# Tuning a Nanobody Against a DUF503 Protein

The target was a DUF503 domain-containing protein from the bacterial candidate phyla.

Target sequence: MRVATARITLRLPQTSSLKDKRRILKSLIARVKHEFNVSISEVDELDNRRMAVLGVAFVSNDGQLNQRVIHRLVALIGHDPEILVEDSQSEVF

Starting nanobody, numbered sequentially along the chain: QVQLVESGGGLVQPGGSLRLSCAASGIILVISDAGWYRQAPGKQRELVARSEIPPKITYADSVKGRFTISRDNDKSTVYLQMNSLKPEDTAVYYCNIEYYNPRTGRFEESWGQGTQVTVSS

A model of the two together, with the target as the first chain:
């Protein structure tokens, strides 16, 4: 059994409050959960209105499939005009 | 339900141009691989152009410099701009989308019905 993980660092340059950030992230997380069979939540920078760090995890038995899923997930997040993907780091256990 | 509809084929003289369109519904194009394939009578279906995620574009050697694949993710549409057309480009052109199915955890393919391109001398 293998667990793929990703840590995705986002910038939210237009966000004026933590309430706005949480609204944006809630909508984004819901869309990711709809399109991908993954666990996702905010895991760092919780009190920073201009940044977020998302943690992603999913069970997989294929390392190439894991990278393809992560790349598409990052592409979906980066398509949102309110969000800039700054960094994406992945690891398999 | 994934549906792909090609359009823009037709009859054109050598040296002419056509733009093929593939309207995709039931998928999110920005997270999908897309491609154009063609099949001439009596021949095997062959890759023409492919646009992958993360960004990587591949062309068959026979069309490099003449054909351009592009996409409009907001319109969920894939394009193939075909310039300097030759009689050997005559074929049925098919759109292909490879997308992730979250219910199965697998990548799946869908094909369009095809659009005829005829380059007659």

All structures and changes in binding came from a computer model's assessment of predicted interfaces, and none was measured.

## The three binding loops and the target's helices

In the first mutant, changing the binder's isoleucine 31 to lysine and glycine 105 to phenylalanine made predicted binding far weaker. Ile31, in CDR1, had nestled among the target's Phe36, Arg72, Ala75 and Leu76, while Gly105, in CDR3, had only grazed target Leu65. The mutant could not be placed reliably on the target. A positive charge in a greasy patch beside an arginine was a plausible cause, as was the added bulk at position 105.

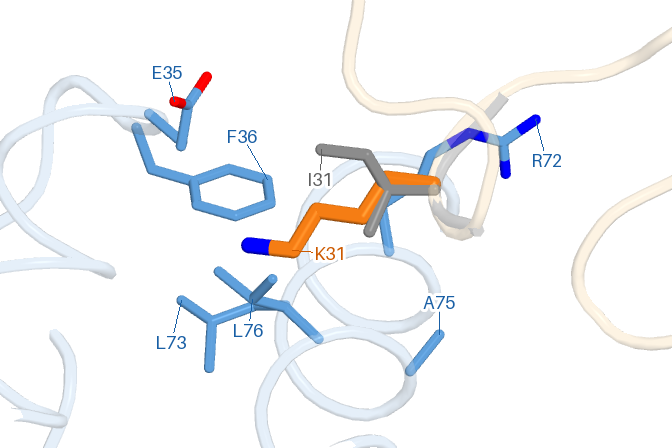
Isoleucine 31 to lysine, overlaid on the earlier pose near target Phe36, Arg72, Ala75 and Leu76, with the old side chain gray, the new one orange and target residues blue. Dashes in these pictures mark polar contacts in a single prediction; the text counts only contacts that most of the models share.

Introduced together, isoleucine 53 to phenylalanine and proline 102 to arginine severely compromised the modelled affinity. In CDR2, Ile53 had rested against target Arg72 and formed a backbone hydrogen bond with it. In CDR3, Pro102 had lain against target Glu35 and Phe36. No trustworthy complex emerged, and either of the larger side chains might have spoiled the fit.

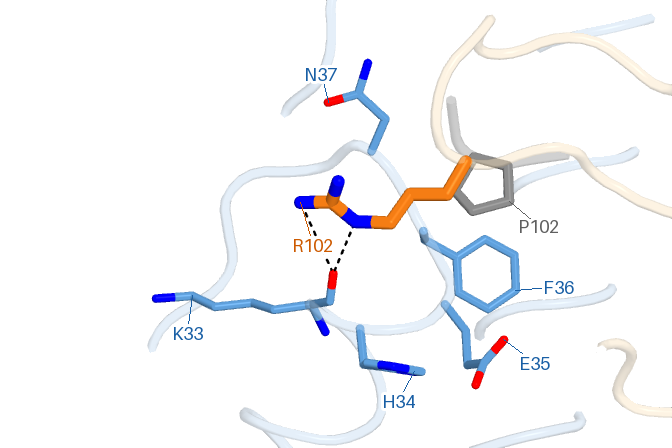
Proline 102 to arginine, beside the target stretch from Lys33 to Asn37.

The mutant combining proline 54 to tyrosine with tyrosine 100 to leucine was predicted to be affinity-lowering. Pro54 in CDR2 had sat against target His71, which the new tyrosine only brushed. Leu100 in CDR3 still met target Phe36 and Val69. Nearby, the binder's Ile53 gained contact with His71 but lost its hydrogen bond to target Arg72, and the binder's Pro102 parted from Phe36, suggesting that both loops sat less snugly.

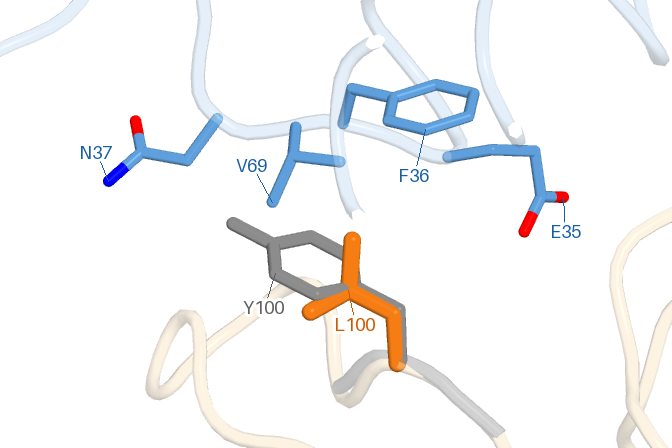
Tyrosine 100 to leucine, with target Glu35, Phe36, Asn37 and Val69.

Compared with the best design so far, still the starting nanobody, the binder carrying isoleucine 53 to histidine and tyrosine 100 to phenylalanine showed a loss of computed affinity. Phe100 kept the tyrosine's contacts with target Phe36 and Val69. His53 still leaned on target Arg72, but the backbone hydrogen bond to that arginine now came from the binder's Ile31. These modest shifts did not explain the loss.

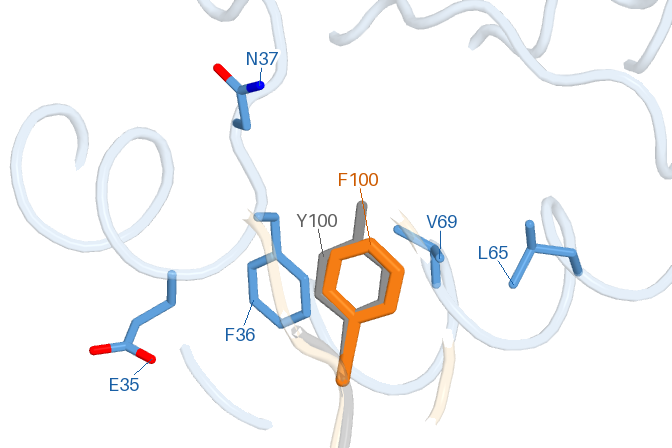
Tyrosine 100 to phenylalanine, with target Phe36, Asn37, Leu65 and Val69.

## CDR1 and the surface around target Arg72

When isoleucine 28 to glycine and aspartate 33 to serine were put into CDR1, predicted affinity fell sharply, and no dependable binding geometry was found. Ile28 had touched target Glu35, and Asp33 had formed salt bridges with target Arg68 and Arg72. Glycine offered no side chain and serine no charge, so either mutation could have been costly.

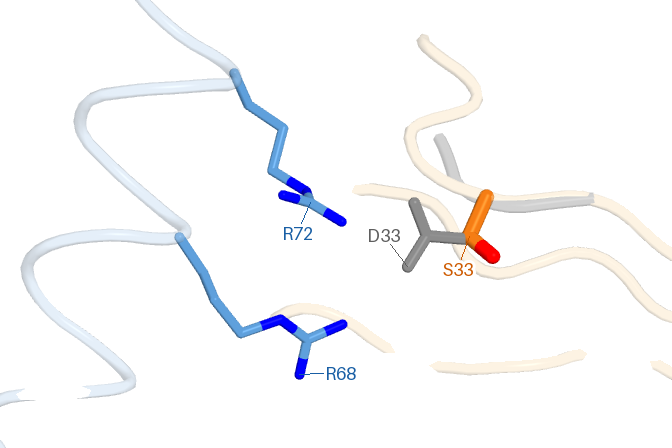
Aspartate 33 to serine, overlaid on the earlier pose with target Arg68 and Arg72.

With isoleucine 31 to tyrosine and aspartate 33 to threonine, modelled binding went far down, and the binder's placement was again uncertain. This pair also removed the negative charge facing the target's arginines, while putting a broad ring where Ile31 had fitted near target Phe36 and Leu76.

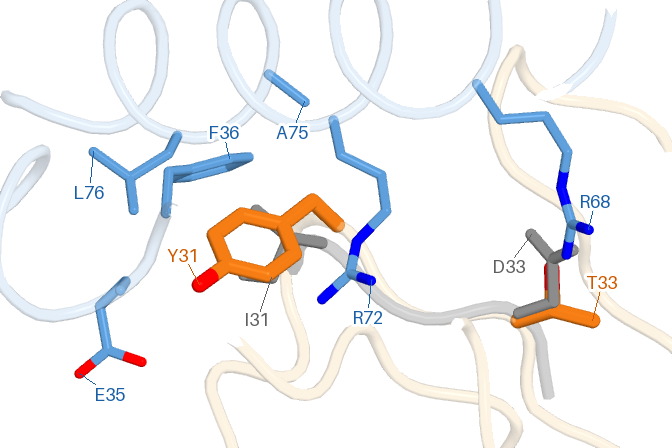
Isoleucine 31 to tyrosine and aspartate 33 to threonine, with target Phe36, Arg68, Arg72 and Leu76.

Pairing isoleucine 31 to tyrosine with phenylalanine 107 to isoleucine made predicted binding weaker. Tyr31 hydrogen-bonded to target Glu35 and, through the backbone, to Arg72, but no longer reached Ala75. In CDR3, Ile107 retained the phenylalanine's contacts with target Leu65, Arg68 and Arg72 but not Val69. Further hydrogen bonds appeared from the binder's Glu98 and Tyr100, while its Ile53 let go of Arg72. New hydrogen bonds were thus no guarantee of improvement. The loss was milder than in the preceding mutant, which shared Tyr31, hinting that Asp33 mattered.

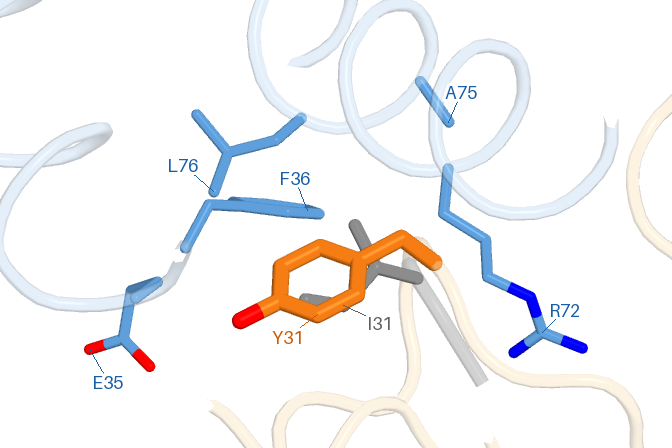
Isoleucine 31 to tyrosine, with target Glu35, Phe36, Arg72, Ala75 and Leu76.

Introducing isoleucine 31 to aspartate and tyrosine 100 to arginine gave a much poorer computed affinity and no credible docked structure. Both original residues had lain against target Phe36, and charged groups probably paid too much to shed water beside that nonpolar ring. The starting nanobody remained the best design so far.

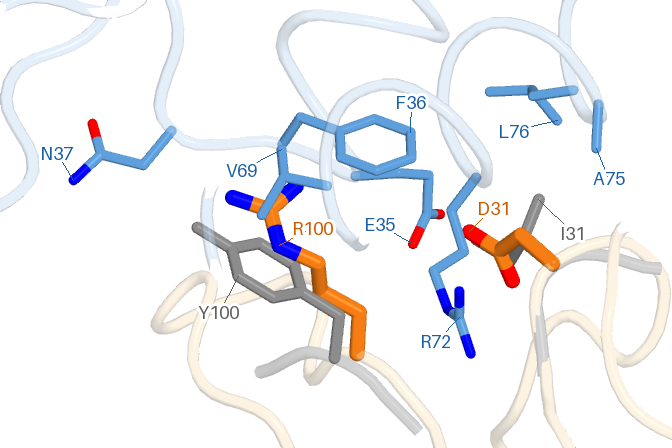
Isoleucine 31 to aspartate and tyrosine 100 to arginine, overlaid on the earlier pose with target Glu35, Phe36, Val69 and Arg72.

## CDR3 and CDR2

The mutant with proline 102 to isoleucine and phenylalanine 107 to leucine was predicted to be affinity-enhancing. Ile102 kept the contacts with target Glu35 and Phe36 and extended to Asn37. Leu107 lay against target Leu65, Arg68 and Arg72, giving up Val69. Around Arg72, the binder's Glu98 gained a salt bridge and a backbone hydrogen bond, and its Ile31 took over the backbone hydrogen bond from Ile53. Closer pairing with this arginine may have supplied the gain. Both mutations were carried forward.

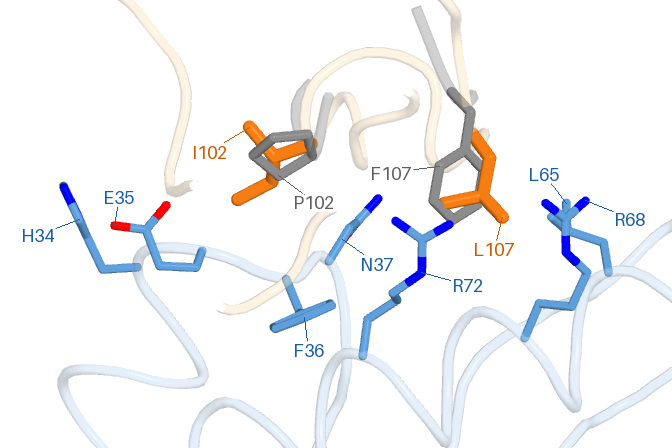
Proline 102 to isoleucine and phenylalanine 107 to leucine, with target Glu35, Phe36, Asn37, Leu65, Arg68 and Arg72.

Relative to this new design, the binder carrying isoleucine 53 to valine showed essentially no change in modelled affinity. The shorter side chain still reached target Arg72, so isoleucine's extra carbon appeared to add little. Ile53 was retained.

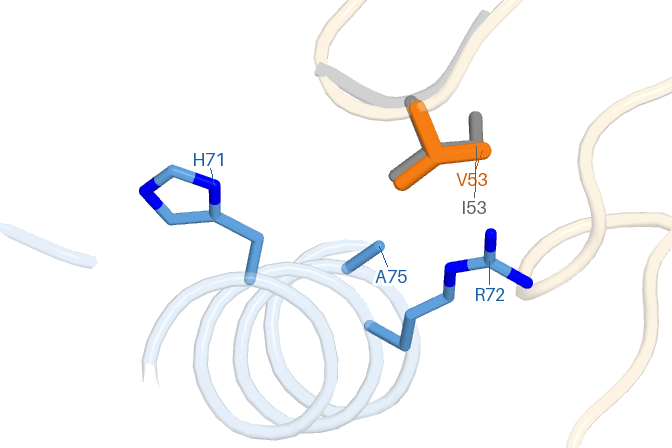
Isoleucine 53 to valine, with target His71, Arg72 and Ala75.

When tyrosine 99 to threonine was put into CDR3, predicted affinity roughly held. Either residue merely skimmed target Arg72, which probably made the ring dispensable at the interface. The binder's Ile31 lost contact with target Ala75 at no evident cost. The mutation was not adopted.

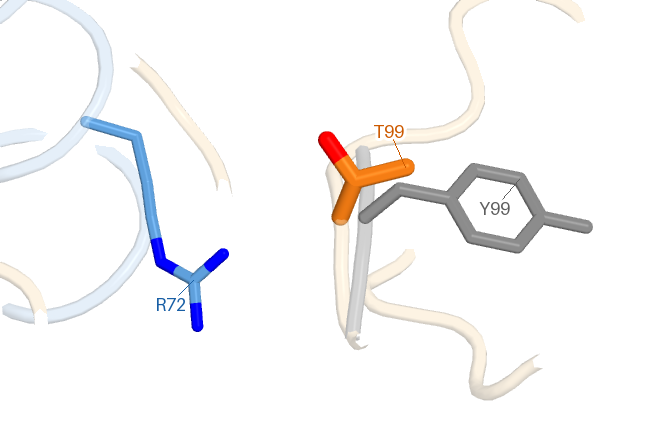
Tyrosine 99 to threonine, with target Arg72.

On reverting isoleucine 102 to proline, computed binding stayed about where it was. Proline touched target Glu35 and Phe36 but not Asn37. Because this mutant differed from the start only by Leu107, the leucine was the likelier source of the earlier gain. The best design so far kept Ile102.

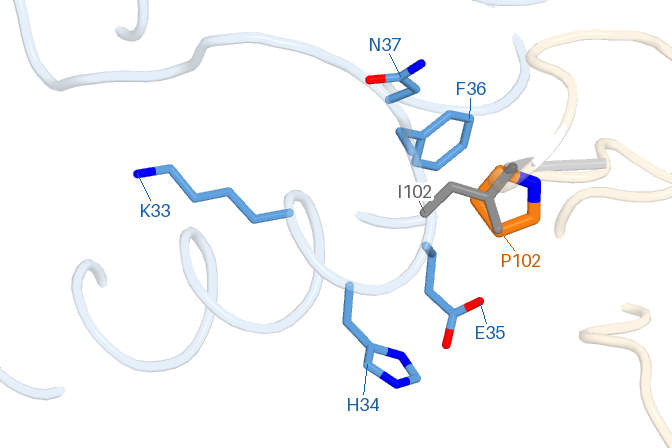
Isoleucine 102 to proline, beside target Lys33 through Asn37.

## The side chains facing target Arg72 and Phe36

On its own, aspartate 33 to threonine made predicted binding far weaker. In the best design so far, Asp33 formed a salt bridge with target Arg72, and without it the binder had no convincing position on the target. Every mutant lacking this aspartate had behaved alike, suggesting that a neutral hydroxyl could not replace its charge.

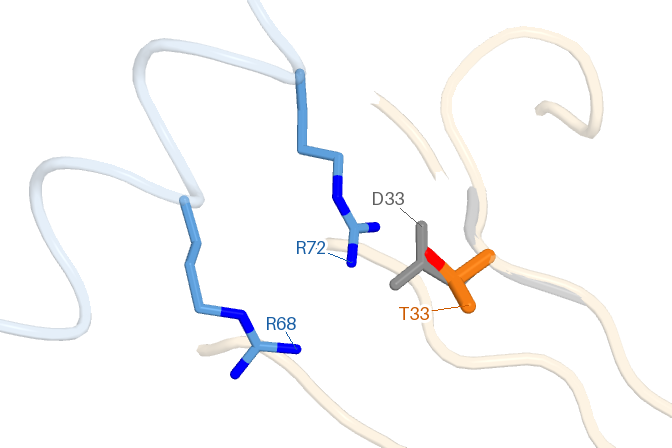
Aspartate 33 to threonine, overlaid on the earlier pose with target Arg68 and Arg72.

Introduced alone, tyrosine 100 to asparagine greatly compromised the expected affinity. Tyr100 had covered target Glu35, Phe36 and Val69 and hydrogen-bonded to the backbone of Asn37, whereas Asn100 scarcely reached Glu35. The binder's Glu98 also lost its salt bridge to target Arg68 and its backbone hydrogen bond to Arg72, and new contacts from CDR1 and CDR2 did not compensate. A small polar residue apparently left the hydrophobic patch poorly covered.

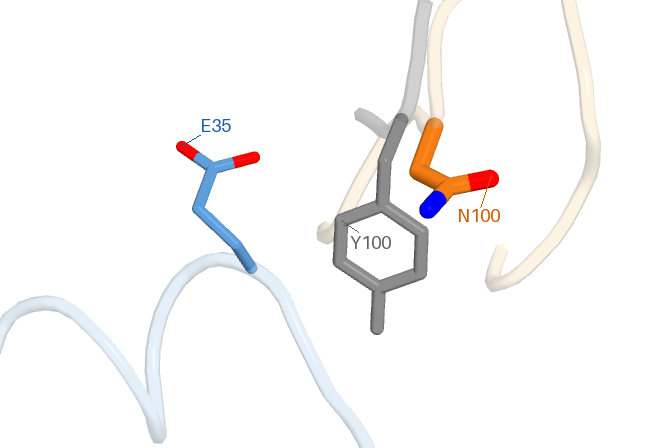
Tyrosine 100 to asparagine near target Glu35, with the earlier binder overlaid on the new pose.

The mutation isoleucine 31 to alanine was computed to be affinity-enhancing. Ala31 gave up target Phe36, Ala75 and Leu76 but kept its contact and backbone hydrogen bond with Arg72. Meanwhile, the binder's Val30 reached target Leu76, and its Ile53 reached target His71. The smaller side chain may have let its neighbors settle closer, a reminder that a well-connected residue need not be the best one. Ala31 was carried forward.

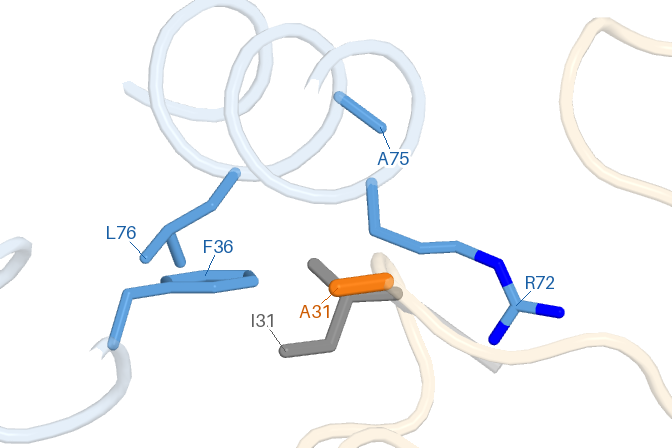
Isoleucine 31 to alanine, with target Phe36, Arg72, Ala75 and Leu76.

Against the best design so far, the binder carrying tyrosine 100 to phenylalanine and glycine 105 to serine showed a gain in predicted affinity. Phe100 lost the tyrosine's hydrogen bond and its contact with target Glu35, but now lay against Asn37 and Phe58 as well as Phe36 and Val69. Ser105 supplied its own hydrogen bond to Asn37, where glycine had only brushed target Leu65, and the binder's Asp33 regained a salt bridge to target Arg68. The ring and the serine may have divided the nonpolar and polar work. Neither could be credited alone, particularly as Phe100 had earlier appeared in a poorer mutant alongside His53. Both were kept.

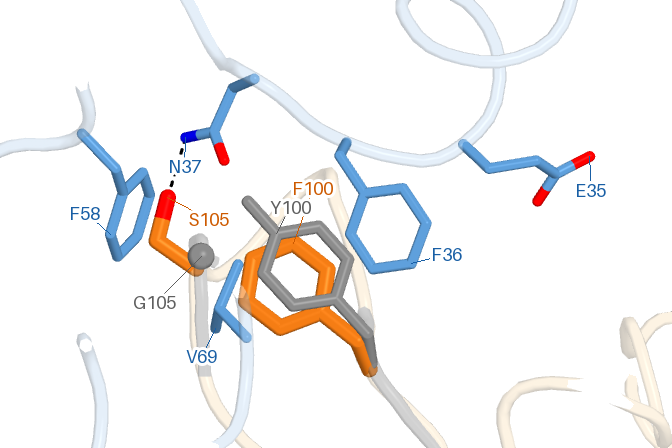
Tyrosine 100 to phenylalanine and glycine 105 to serine, with target Phe36, Asn37, Phe58 and Val69.

When phenylalanine 100 to leucine and leucine 107 to glutamine were put into this binder, modelled affinity fell steeply, leaving no reliable complex to inspect. The pair removed the aromatic ring beside target Phe36 and Phe58 and put a polar amide where leucine had met target Leu65. Weakened hydrophobic packing at either site was a reasonable explanation.

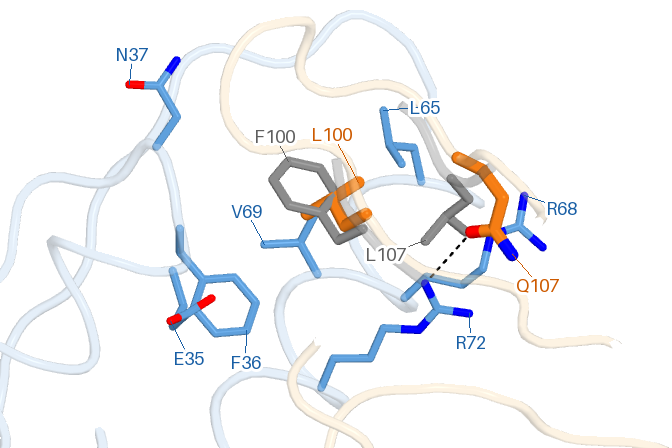
Phenylalanine 100 to leucine and leucine 107 to glutamine, with target Phe36, Leu65, Arg68, Val69 and Arg72.

With alanine 31 to isoleucine and phenylalanine 100 to tryptophan, predicted binding went far down. Ile31 recovered its old contacts, but the binder's Val30 lost target Leu76. Trp100 hydrogen-bonded to the backbone of target Glu35 and kept Phe36 and Val69, yet lost Asn37 and Phe58. Undoing the favorable alanine probably contributed, and the larger ring may also have fitted poorly. Neither mutation was kept.

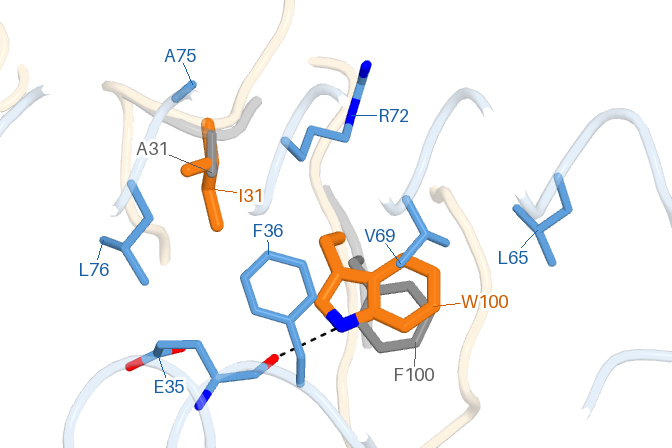
Phenylalanine 100 to tryptophan and alanine 31 to isoleucine, with target Glu35, Phe36, Val69, Arg72 and Leu76.

## The interface as a whole

The best design overall combined isoleucine 31 to alanine, tyrosine 100 to phenylalanine, proline 102 to isoleucine, glycine 105 to serine and phenylalanine 107 to leucine. It was predicted to bind far better than the starting nanobody, and its interface was modelled with confidence.

Final sequence: QVQLVESGGGLVQPGGSLRLSCAASGIILVASDAGWYRQAPGKQRELVARSEIPPKITYADSVKGRFTISRDNDKSTVYLQMNSLKPEDTAVYYCNIEYFNIRTSRLEESWGQGTQVTVSS

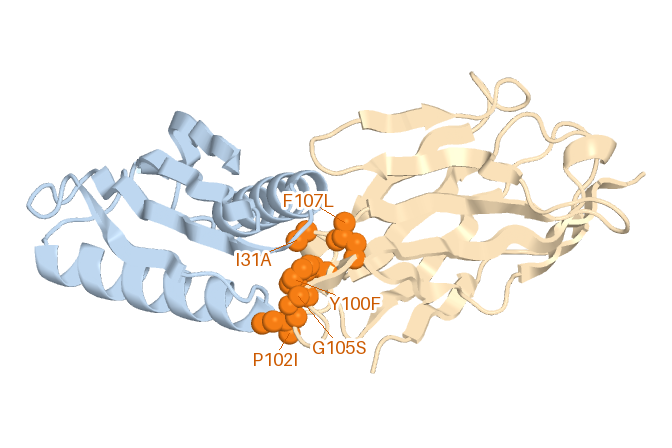
The whole final complex, with the target pale blue, the binder pale orange and side chains that differ from the start as orange spheres.

The predictions favored a binder that met the target's Arg68 and Arg72 with acidic residues and covered the neighboring nonpolar surface with side chains of suitable size. The binder's Asp33 and Glu98 supplied the charge, although only Asp33 was tested by mutation. An aromatic ring at position 100 covered target Phe36 and Val69, faring best as phenylalanine accompanied by Ser105, which hydrogen-bonded to target Asn37. Small alanine was preferred at position 31, and leucine appeared to suit position 107, beside target Leu65. Binder positions 53, 99 and 102 tolerated the single mutations tried there.

The predictions most clearly disfavored neutralizing the binder's Asp33 or placing a small polar residue at position 100. With less certainty, because the mutations came in pairs, they also argued against charged or bulky residues at 31, rings at 53, leucine, arginine or tryptophan at 100, and a polar side chain at 107.